Designing a minibinder against a Bacteroidota acylphosphatase

The target is an acylphosphatase from Bacteroidota, a member of a family of small enzymes that hydrolyze acyl phosphates. The binder is a miniprotein of 94 residues. All structures and binding effects described here come from computation, and none has been measured.

Target sequence: MHSLKNVRHHLKENKLRSVRIIVTGKVQGVFFRKYTLMKANETGVQGFVKNLPDGKVHIEITGNENAVNNFIAWCYTGSPNAVVEKVEVLEMEPVIFRNFEIHY

Starting binder sequence: QEEKISAKELMKRLRRKIKEVGEREGESLRLALMDAADQVQNIALERGGGNPKKEFTKEELREIGEEALEDMKDIKEEEREIFRKVLEKALKEQ

The predicted pose of the binder on its target:
Amino acid sequence: MHSLKNVRHHLKENKLRSVRIIVTGKVQGVFFRKYTLMKANETGVQGFVKNLPDGKVHIEITGNENAVNNFIAWCYTGSPNAVVEKVEVLEMEPVIFRNFEIHY
Amino acid sequence: QEEKISAKELMKRLRRKIKEVGEREGESLRLALMDAADQVQNIALERGGGNPKKEFTKEELREIGEEALEDMKDIKEEEREIFRKVLEKALKEQ
């Protein structure tokens, strides 16, 4: 069972938290995804970010509690030219991501 | 011949061509070009009153492309020029 090996790894790294984040506002065409990657590397979360066709930004991340909280807090500011109007955070069942990716 | 295409069809062409550029030139360039393409889609949707089936002439899409690039304060001048070339190729496809 592959999940047993992942549970041992999870316990060693302190509890992991996974969230889906939807960012609404002037958040496309302002390099939001570029700055999201930079913030992910800074906080140590793994996951992905993508632009949605309706103009929103969709993010999924996994990290320790502090890393996830710091990342979420940054989403309310976003990239320098972004105007963030709403940040929706939904808890997810734990998911392991290998790295942080920008999806297109 | 004045051919019209939808923003959806243009975006399909742009994503494909920008992916090819990224494979040759690097992910930083791909990200900038995709950001510009997404802005084109956003402007086209706005001009079409939210109608995703709205079709545009090639000239209208060039104008939308320039508006998208003007709105992007952080894009580098060389990236703007590359996007213009990619946009032209996407408009001339077929």
């Amino acid at each position: 069972m592959h999940s047993l090996k992942n549970v041992r790894h999870h316990l060693k790294e302190n509890k992991l938290r996974s969230v889906r984040i939807i960012v609404t506002g002037k958040v496309q065409g302002v390099f939001f995804r570029k700055y999201t990657l930079m913030k992910a590397n800074e906080t140590g979360v793994q996951g992905f970010v993508k632009n949605l066709p309706d103009g929103k930004v969709h993010i999924e991340i996994t990290g320790n509690e502090n890393a996830v909280n710091n990342f979420i807090a940054w989403c309310y500011t976003g990239s320098p030219n972004a105007v963030v109007e709403k940040v929706e955070v939904l808890e997810m069942e734990p998911v392991i991501f290998r790295n942080f990716e920008i999806h297109y | 011949q004045e051919e019209k295409i939808s923003a959806k069809e243009l975006m399909k062409r742009l994503r494909r061509k920008i992916k090819e550029v990224g494979e040759r030139e690097g992910e930083s360039l791909r990200l900038a070009l995709m950001d510009a393409a997404d802005q084109v889609q956003n402007i086209a949707l706005e001009r079409g009153g939210g109608n995703p089936k709205k079709e545009f002439t090639k000239e209208e899409l060039r104008e939308i492309g320039e508006e998208a690039l003007e709105d992007m304060k952080d894009i580098k001048e060389e990236e703007r020029e590359i996007f213009r070339k990619v946009l032209e190729k996407a408009l001339k496809e077929q």

The site centers on the target loop Q28, G29, V30 and F31 and the helix that follows with R33, K34 and Y35. Target residues N51, L52 and P53 lie on one flank, I102 and Y104 on the other, and N81 is in a loop near F31. The binder lays its second helix across this surface and reaches F31 with a loop carrying M72, D74 and I75. Every mutation is in the binder, and each mutant is made from and compared with the reference, the best design so far.

The first mutant is Q41R/K53E. Q41, in the second helix, only grazes the target's P53, and the binder's loop residue K53 has no stable contact. Predicted binding is greatly improved, and this mutant becomes the reference. R41 hydrogen bonds to the target's Q28 and the backbone of L52 and packs against P53, while E53 stays out of contact. The reach and hydrogen-bond donors of arginine offer a likely explanation, although the two mutations are not separated.

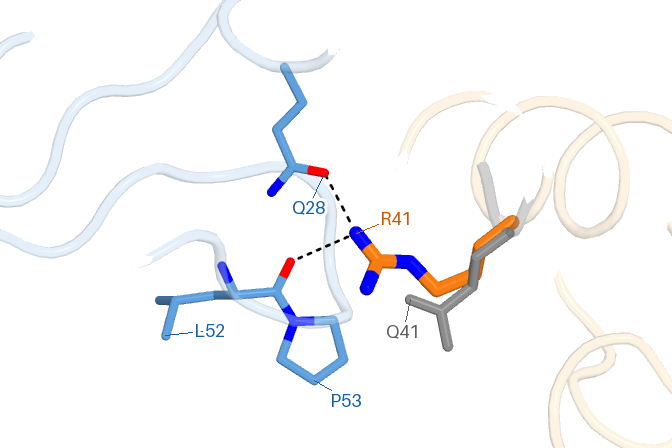
Q41R beside target residues Q28, L52 and P53, with the old side chain in gray, the new one in orange and the target's residues in blue. Dashes in these pictures mark polar contacts in a single prediction; the description keeps to bonds found in a majority of the models.

In R15W/D35N, the first-helix residue R15 merely brushes the target's Y104. D35, in the second helix, hydrogen bonds to the backbone of the target's G29, V30 and F31 and forms a salt bridge with R33. The result is a large predicted loss, with no reliable model of the complex. A row of backbone NH groups is a natural site for a carboxylate, so neutralizing D35 is a plausible cause, but the bulky tryptophan could also contribute.

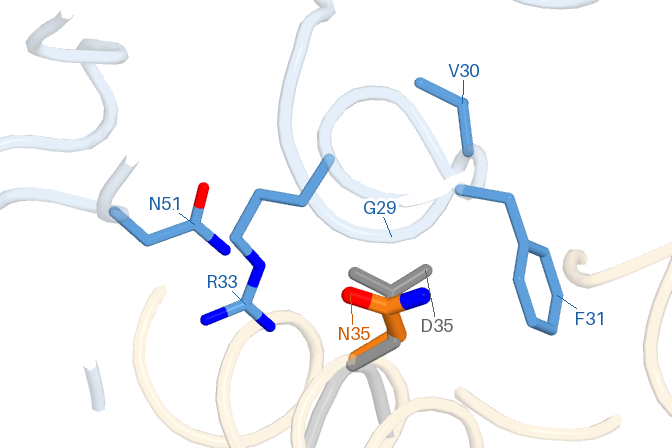
D35N, overlaid on the reference pose, with target residues G29, V30, F31, R33 and N51.

R30V shortens a second-helix residue that lies against the target's Y104. This mutant is predicted to bind much worse. V30 of the binder still touches Y104, but E27 loses its hydrogen bond and packing with that ring, and L31 no longer touches the target's R33. The long arginine may help seat this end of the helix, and the β-branched valine is also less suited to a helix.

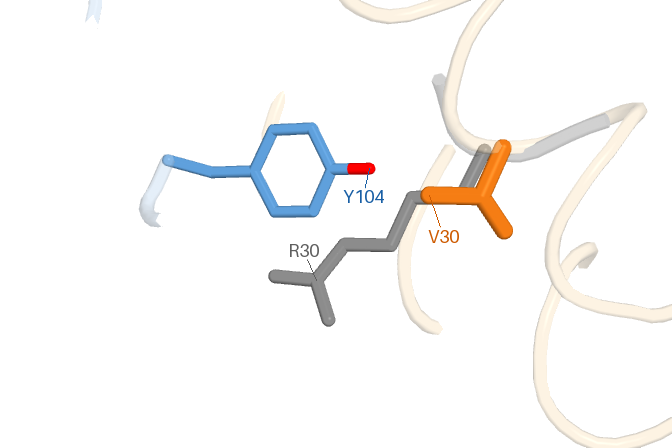
R30V beside the target's Y104.

R41L/D74E alters two separate patches. R41 bonds to the target's Q28 and L52, while the loop residue D74 rests on the target's F31 and hydrogen bonds to N81. Predicted binding is reduced. L41 makes no lasting contact, whereas E74 keeps F31 and exchanges N81 for packing and a hydrogen bond with the target's Y35. Leucine cannot replace the hydrogen bonds of arginine, which is the likelier source of the loss.

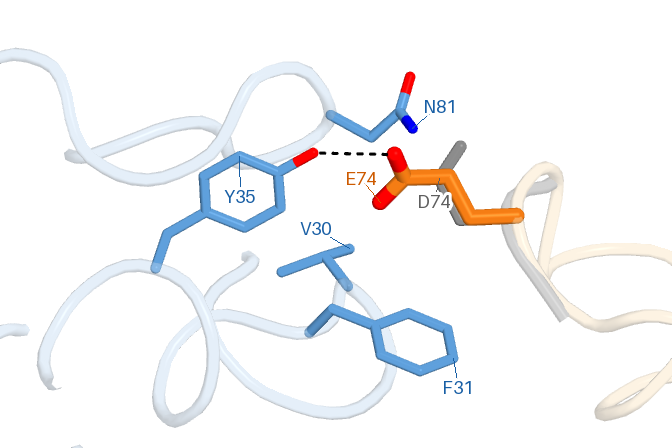
D74E with target residues V30, F31, Y35 and N81.

E27I replaces a second-helix glutamate that packs against and hydrogen bonds to the target's Y104. Predicted binding is sharply reduced, and the binder cannot be placed with confidence. Isoleucine has no group to accept a hydrogen bond, so this edge of the interface probably loses an anchor.

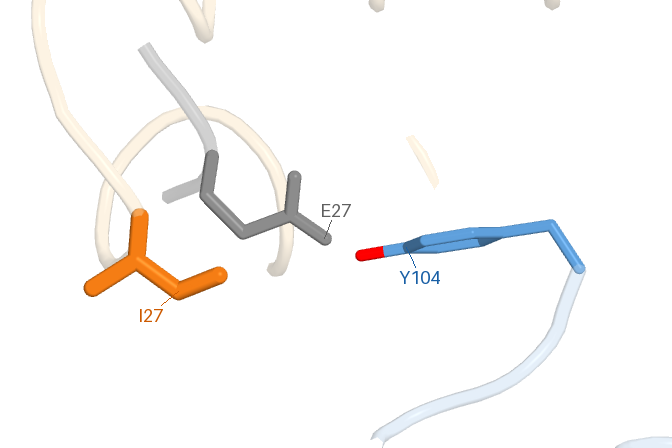
E27I beside the target's Y104.

The next mutant carries D35N alone, at the aspartate that engages the target's G29–F31 backbone and R33. A large predicted loss follows, again without a dependable complex, so D35N is sufficient for such a loss without R15W. Asparagine is nearly the same size as aspartate, but it lacks the charge and swaps an acceptor oxygen for a donor. That presumably suits neither the backbone NH groups nor the arginine.

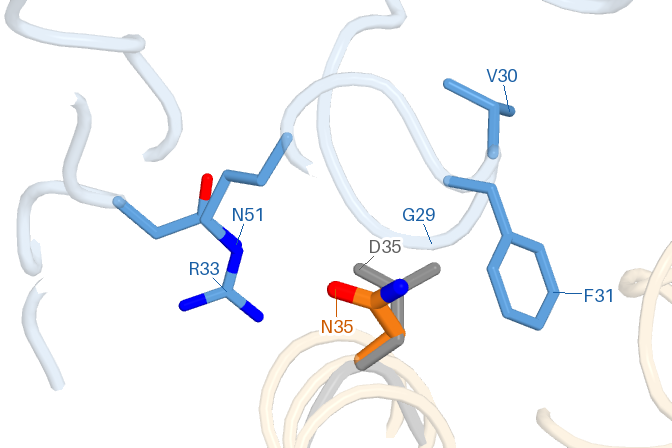
D35N, superimposed on the reference pose, with target residues G29, V30, F31, R33 and N51.

D38N/D74L removes two carboxylates. D38, a helical turn beyond D35, forms a salt bridge with the target's R33 and hydrogen bonds to N51; D74 contacts the target's F31 and N81. The mutant is predicted to bind far worse, and its position on the target is uncertain. Losing the charge that pairs with R33 may be responsible, but leucine also gives up the polar contact at 74.

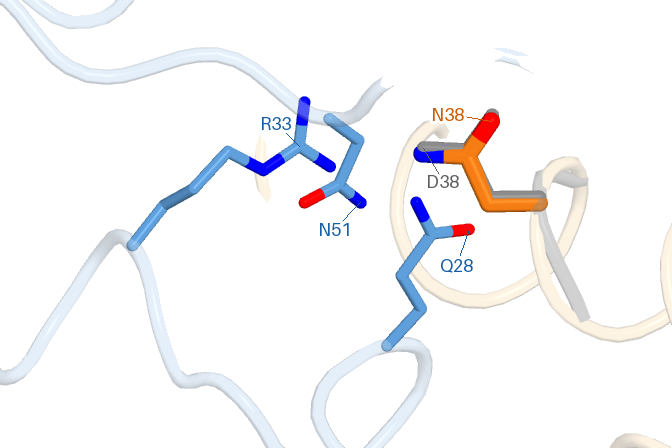
D38N, overlaid on the reference pose, with target residues Q28, R33 and N51.

R41Q/I75M restores the starting glutamine in place of the arginine that contacts the target's Q28, L52 and P53, and changes the loop isoleucine that leans on the target's F31. Predicted binding is reduced. Q41 has no persistent contact, and M75 still packs against F31. Elsewhere, D35 loses its bond to the target's V30 backbone, and the binder's K73 leaves N81. Both mutants lacking the arginine have lost its contacts and fared worse, which suggests that it matters, though each carries a second mutation.

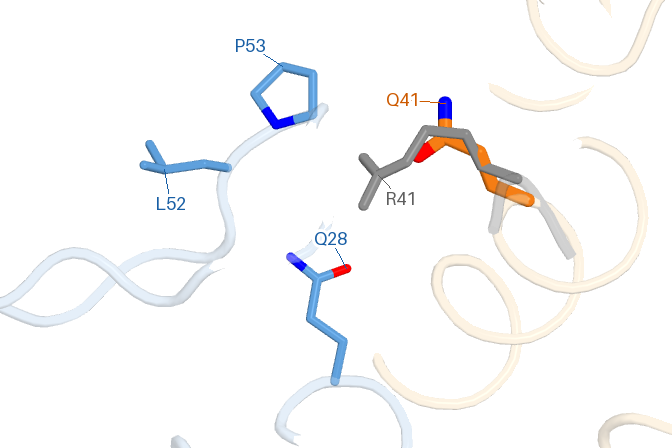
R41Q with target residues Q28, L52 and P53.

K17R/I75M pairs the same change at I75, beside the target's F31, with one at K17, a first-helix residue with no stable target contact. The outcome is a large predicted gain, and both mutations enter the reference. R17 remains out of contact and M75 packs against F31, while the L31 contact with the target's R33 and the K73 contact with N81 disappear. The contacts do not explain the gain. Flexible methionine might fit the ring better, or arginine might stabilize the binder's helix, but neither can be credited alone.

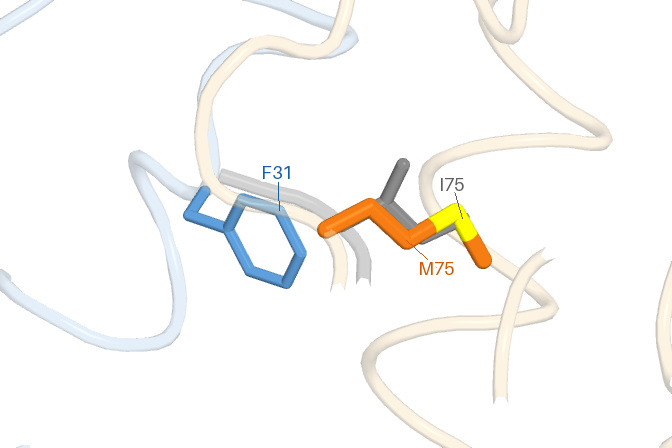
I75M beside the target's F31.

L31H/N42E changes two second-helix positions. L31 packs against the target's K34 and I102, and N42 hydrogen bonds to the target's Q28. Predicted binding is greatly reduced, with no trustworthy arrangement of the two proteins. Histidine brings a polar ring into a largely nonpolar contact, and glutamate adds length and charge beside Q28. Either could be the cause.

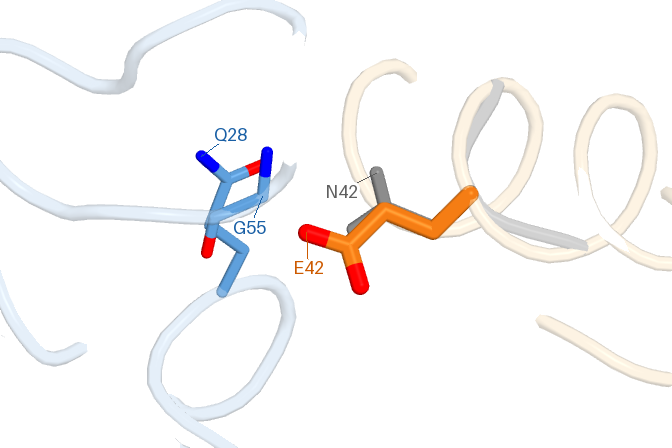
N42E, placed on the reference pose, with target residues Q28 and G55.

In D38N/D74E, the old residues are the aspartate paired with the target's R33 and N51 and the aspartate touching its F31 and N81. This mutant is predicted to bind much worse and yields no reliable complex. E74 has already appeared in a well-defined interface, and both D38N mutants lack one, so suspicion falls on the missing charge at 38.

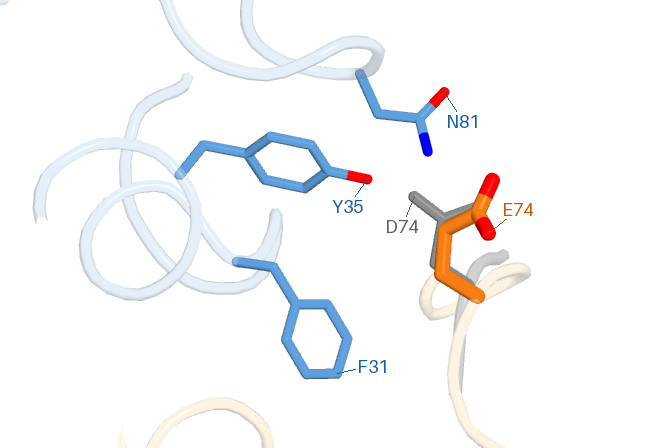
D74E, overlaid on the reference pose, with target residues F31, Y35 and N81.

D38I/R41Q replaces neighbors on one face of the second helix, which between them contact the target's R33, N51, Q28, L52 and P53. There is a large predicted loss, and the binding geometry is unresolved. Isoleucine can make neither a salt bridge nor a side-chain hydrogen bond, and glutamine has made little contact at 41, so this whole polar flank is probably weakened.

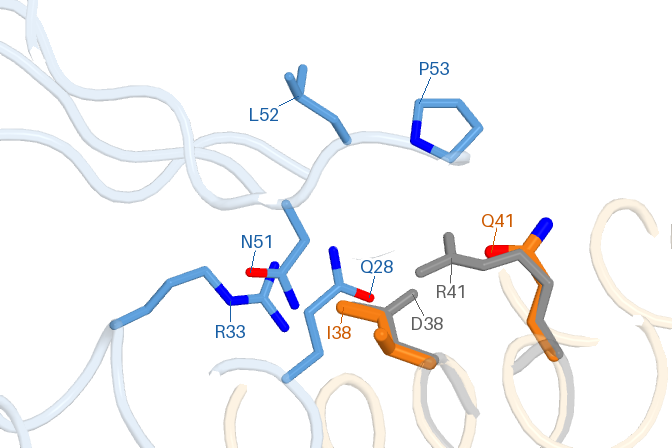
D38I and R41Q, laid onto the reference pose, with target residues Q28, R33, N51, L52 and P53.

E27F puts an aromatic ring in place of the glutamate that hydrogen bonds to the target's Y104. Predicted binding is reduced, though less severely than it was with isoleucine. F27 packs against the target's L37 and I102 instead. The new hydrophobic contact seems to compensate only in part for the lost hydrogen bond.

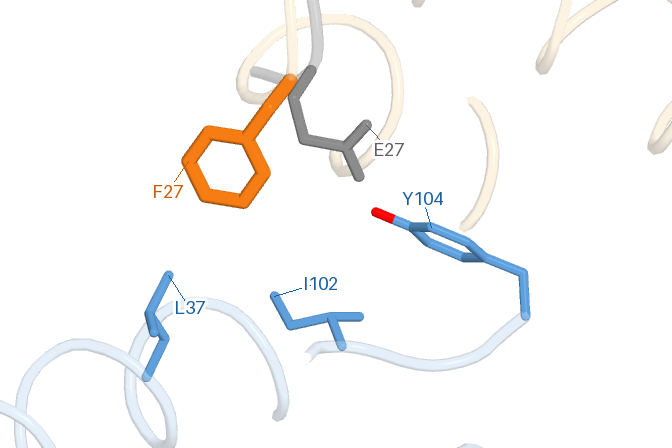
E27F with target residues L37, I102 and Y104.

A32I/D38Q enlarges a second-helix alanine that lies against the target's F31 and replaces the aspartate bound to R33 and N51. The mutant is predicted to bind far worse, with no confident placement. Isoleucine may crowd F31, and glutamine cannot form the salt bridge. Every replacement of D38 has removed its charge and accompanied a large predicted loss, although never as a single mutation.

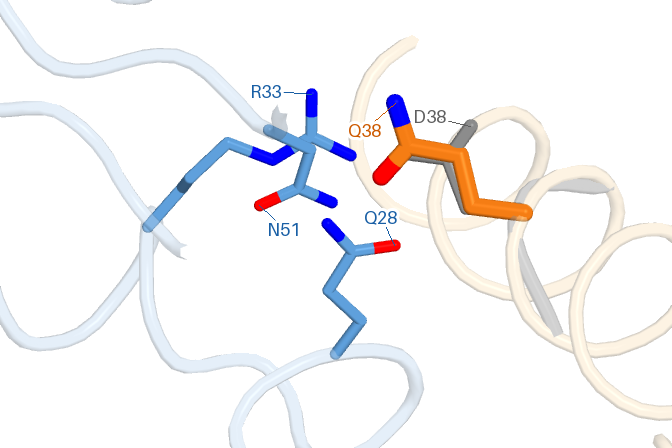
D38Q, superimposed on the reference pose, with target residues Q28, R33 and N51.

D74I changes only the loop aspartate that touches the target's F31 and hydrogen bonds to N81. The result is a predicted loss. I74 keeps the packing against F31 but has no polar partner, which suggests that hydrophobic contact alone is not enough here.

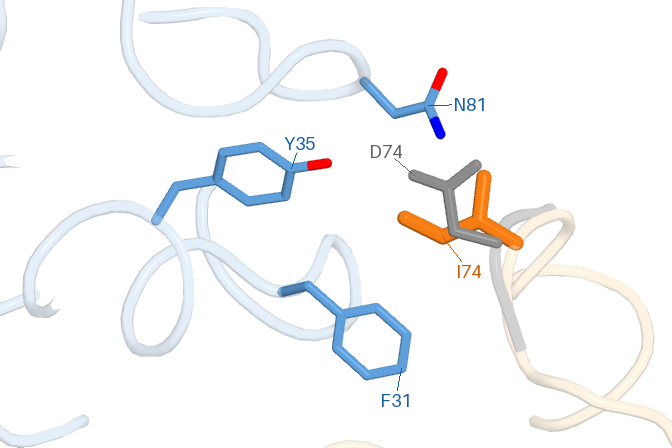
D74I with target residues F31, Y35 and N81.

D74E, now on its own, lengthens that same side chain, the neighbor of the target's F31 and N81, by one methylene group. Predicted binding is improved, and the mutant becomes the reference. E74 gives up N81 but packs against the target's F31 and Y35, hydrogen bonds to Y35 and forms a salt bridge with K34. The extra length apparently brings the carboxylate within reach of better partners. The earlier losses with D74E therefore probably came from R41L and D38N, although the reference was different then.

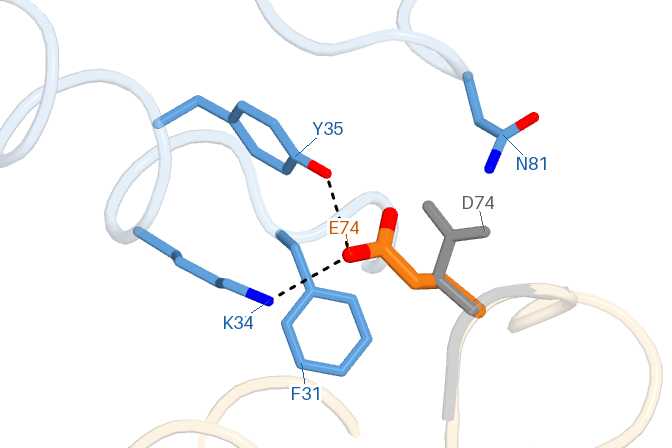
D74E with target residues F31, K34, Y35 and N81.

R30A/D35S shortens the arginine lying against the target's Y104 and the aspartate bound to its G29–F31 backbone and R33. Predicted binding is greatly reduced, and no dependable complex emerges. Alanine offers little surface to the tyrosine, and serine lacks both the charge and the reach of aspartate. Single mutations at each position have already given large predicted losses, so both may contribute.

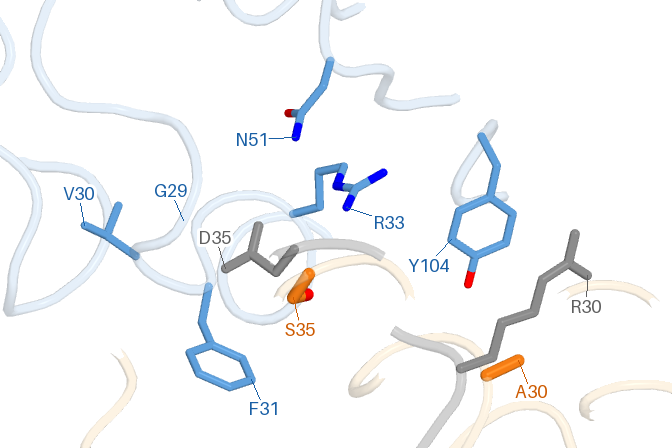
R30A and D35S with target residues G29, V30, F31, R33, N51 and Y104.

N42I replaces the second-helix asparagine that hydrogen bonds to the target's Q28. It brings a large predicted loss. I42 still touches Q28 but cannot bond to it. In addition, D35 and M72 lose their hydrogen bond and packing, respectively, with the target's G29, and E74 loses its salt bridge to K34. A branched nonpolar residue here appears to shift the binder enough to disturb distant contacts.

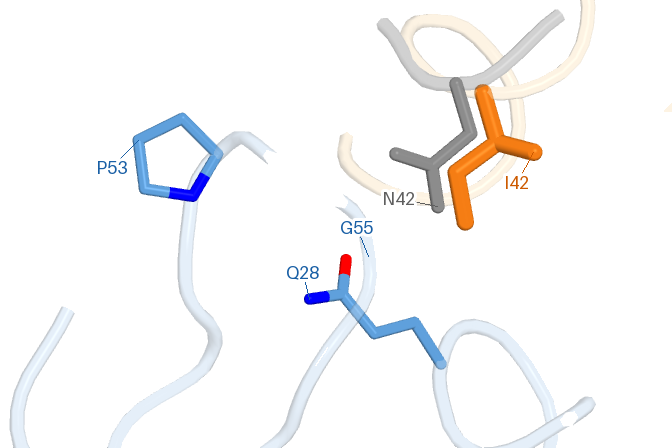
N42I with target residues Q28, P53 and G55.

The best design overall is the reference established by D74E, which carries K17R/Q41R/K53E/D74E/I75M. It is predicted to bind far better than the starting design, and its interface is modelled with confidence.

Final binder sequence: QEEKISAKELMKRLRRRIKEVGEREGESLRLALMDAADQVRNIALERGGGNPEKEFTKEELREIGEEALEDMKEMKEEEREIFRKVLEKALKEQ

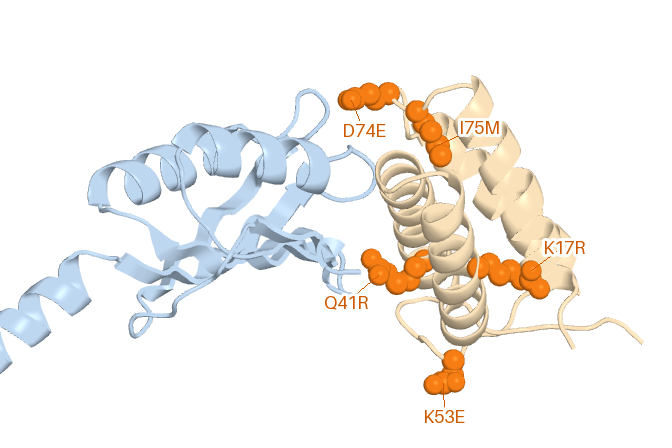
The whole final complex, with the target in pale blue, the binder in pale orange and the side chains that differ from the start as orange spheres.

For this target, the predictions favor a helix with an acidic center. Aspartate at binder position 35 meets the target's G29–F31 backbone and R33, and aspartate at 38 meets R33 and N51; the evidence is direct for 35 and comes from double mutants for 38. On one flank, the favored residues are arginine at 41, which reaches the target's Q28, L52 and P53, and asparagine at 42, which bonds to Q28. On the other, they are glutamate at 27 and arginine at 30 against the target's Y104, with leucine at 31 against K34 and I102. Around the target's F31, the best design keeps a small alanine at 32 and methionines at 72 and 75, while glutamate at 74 extends to K34 and Y35. R17 and E53 accompany predicted gains, but their own contributions are unknown. The predictions argue against neutralizing the central aspartates, shortening the arginines at 30 and 41, or trading the hydrogen bonds at 27, 42 and 74 for hydrophobic packing.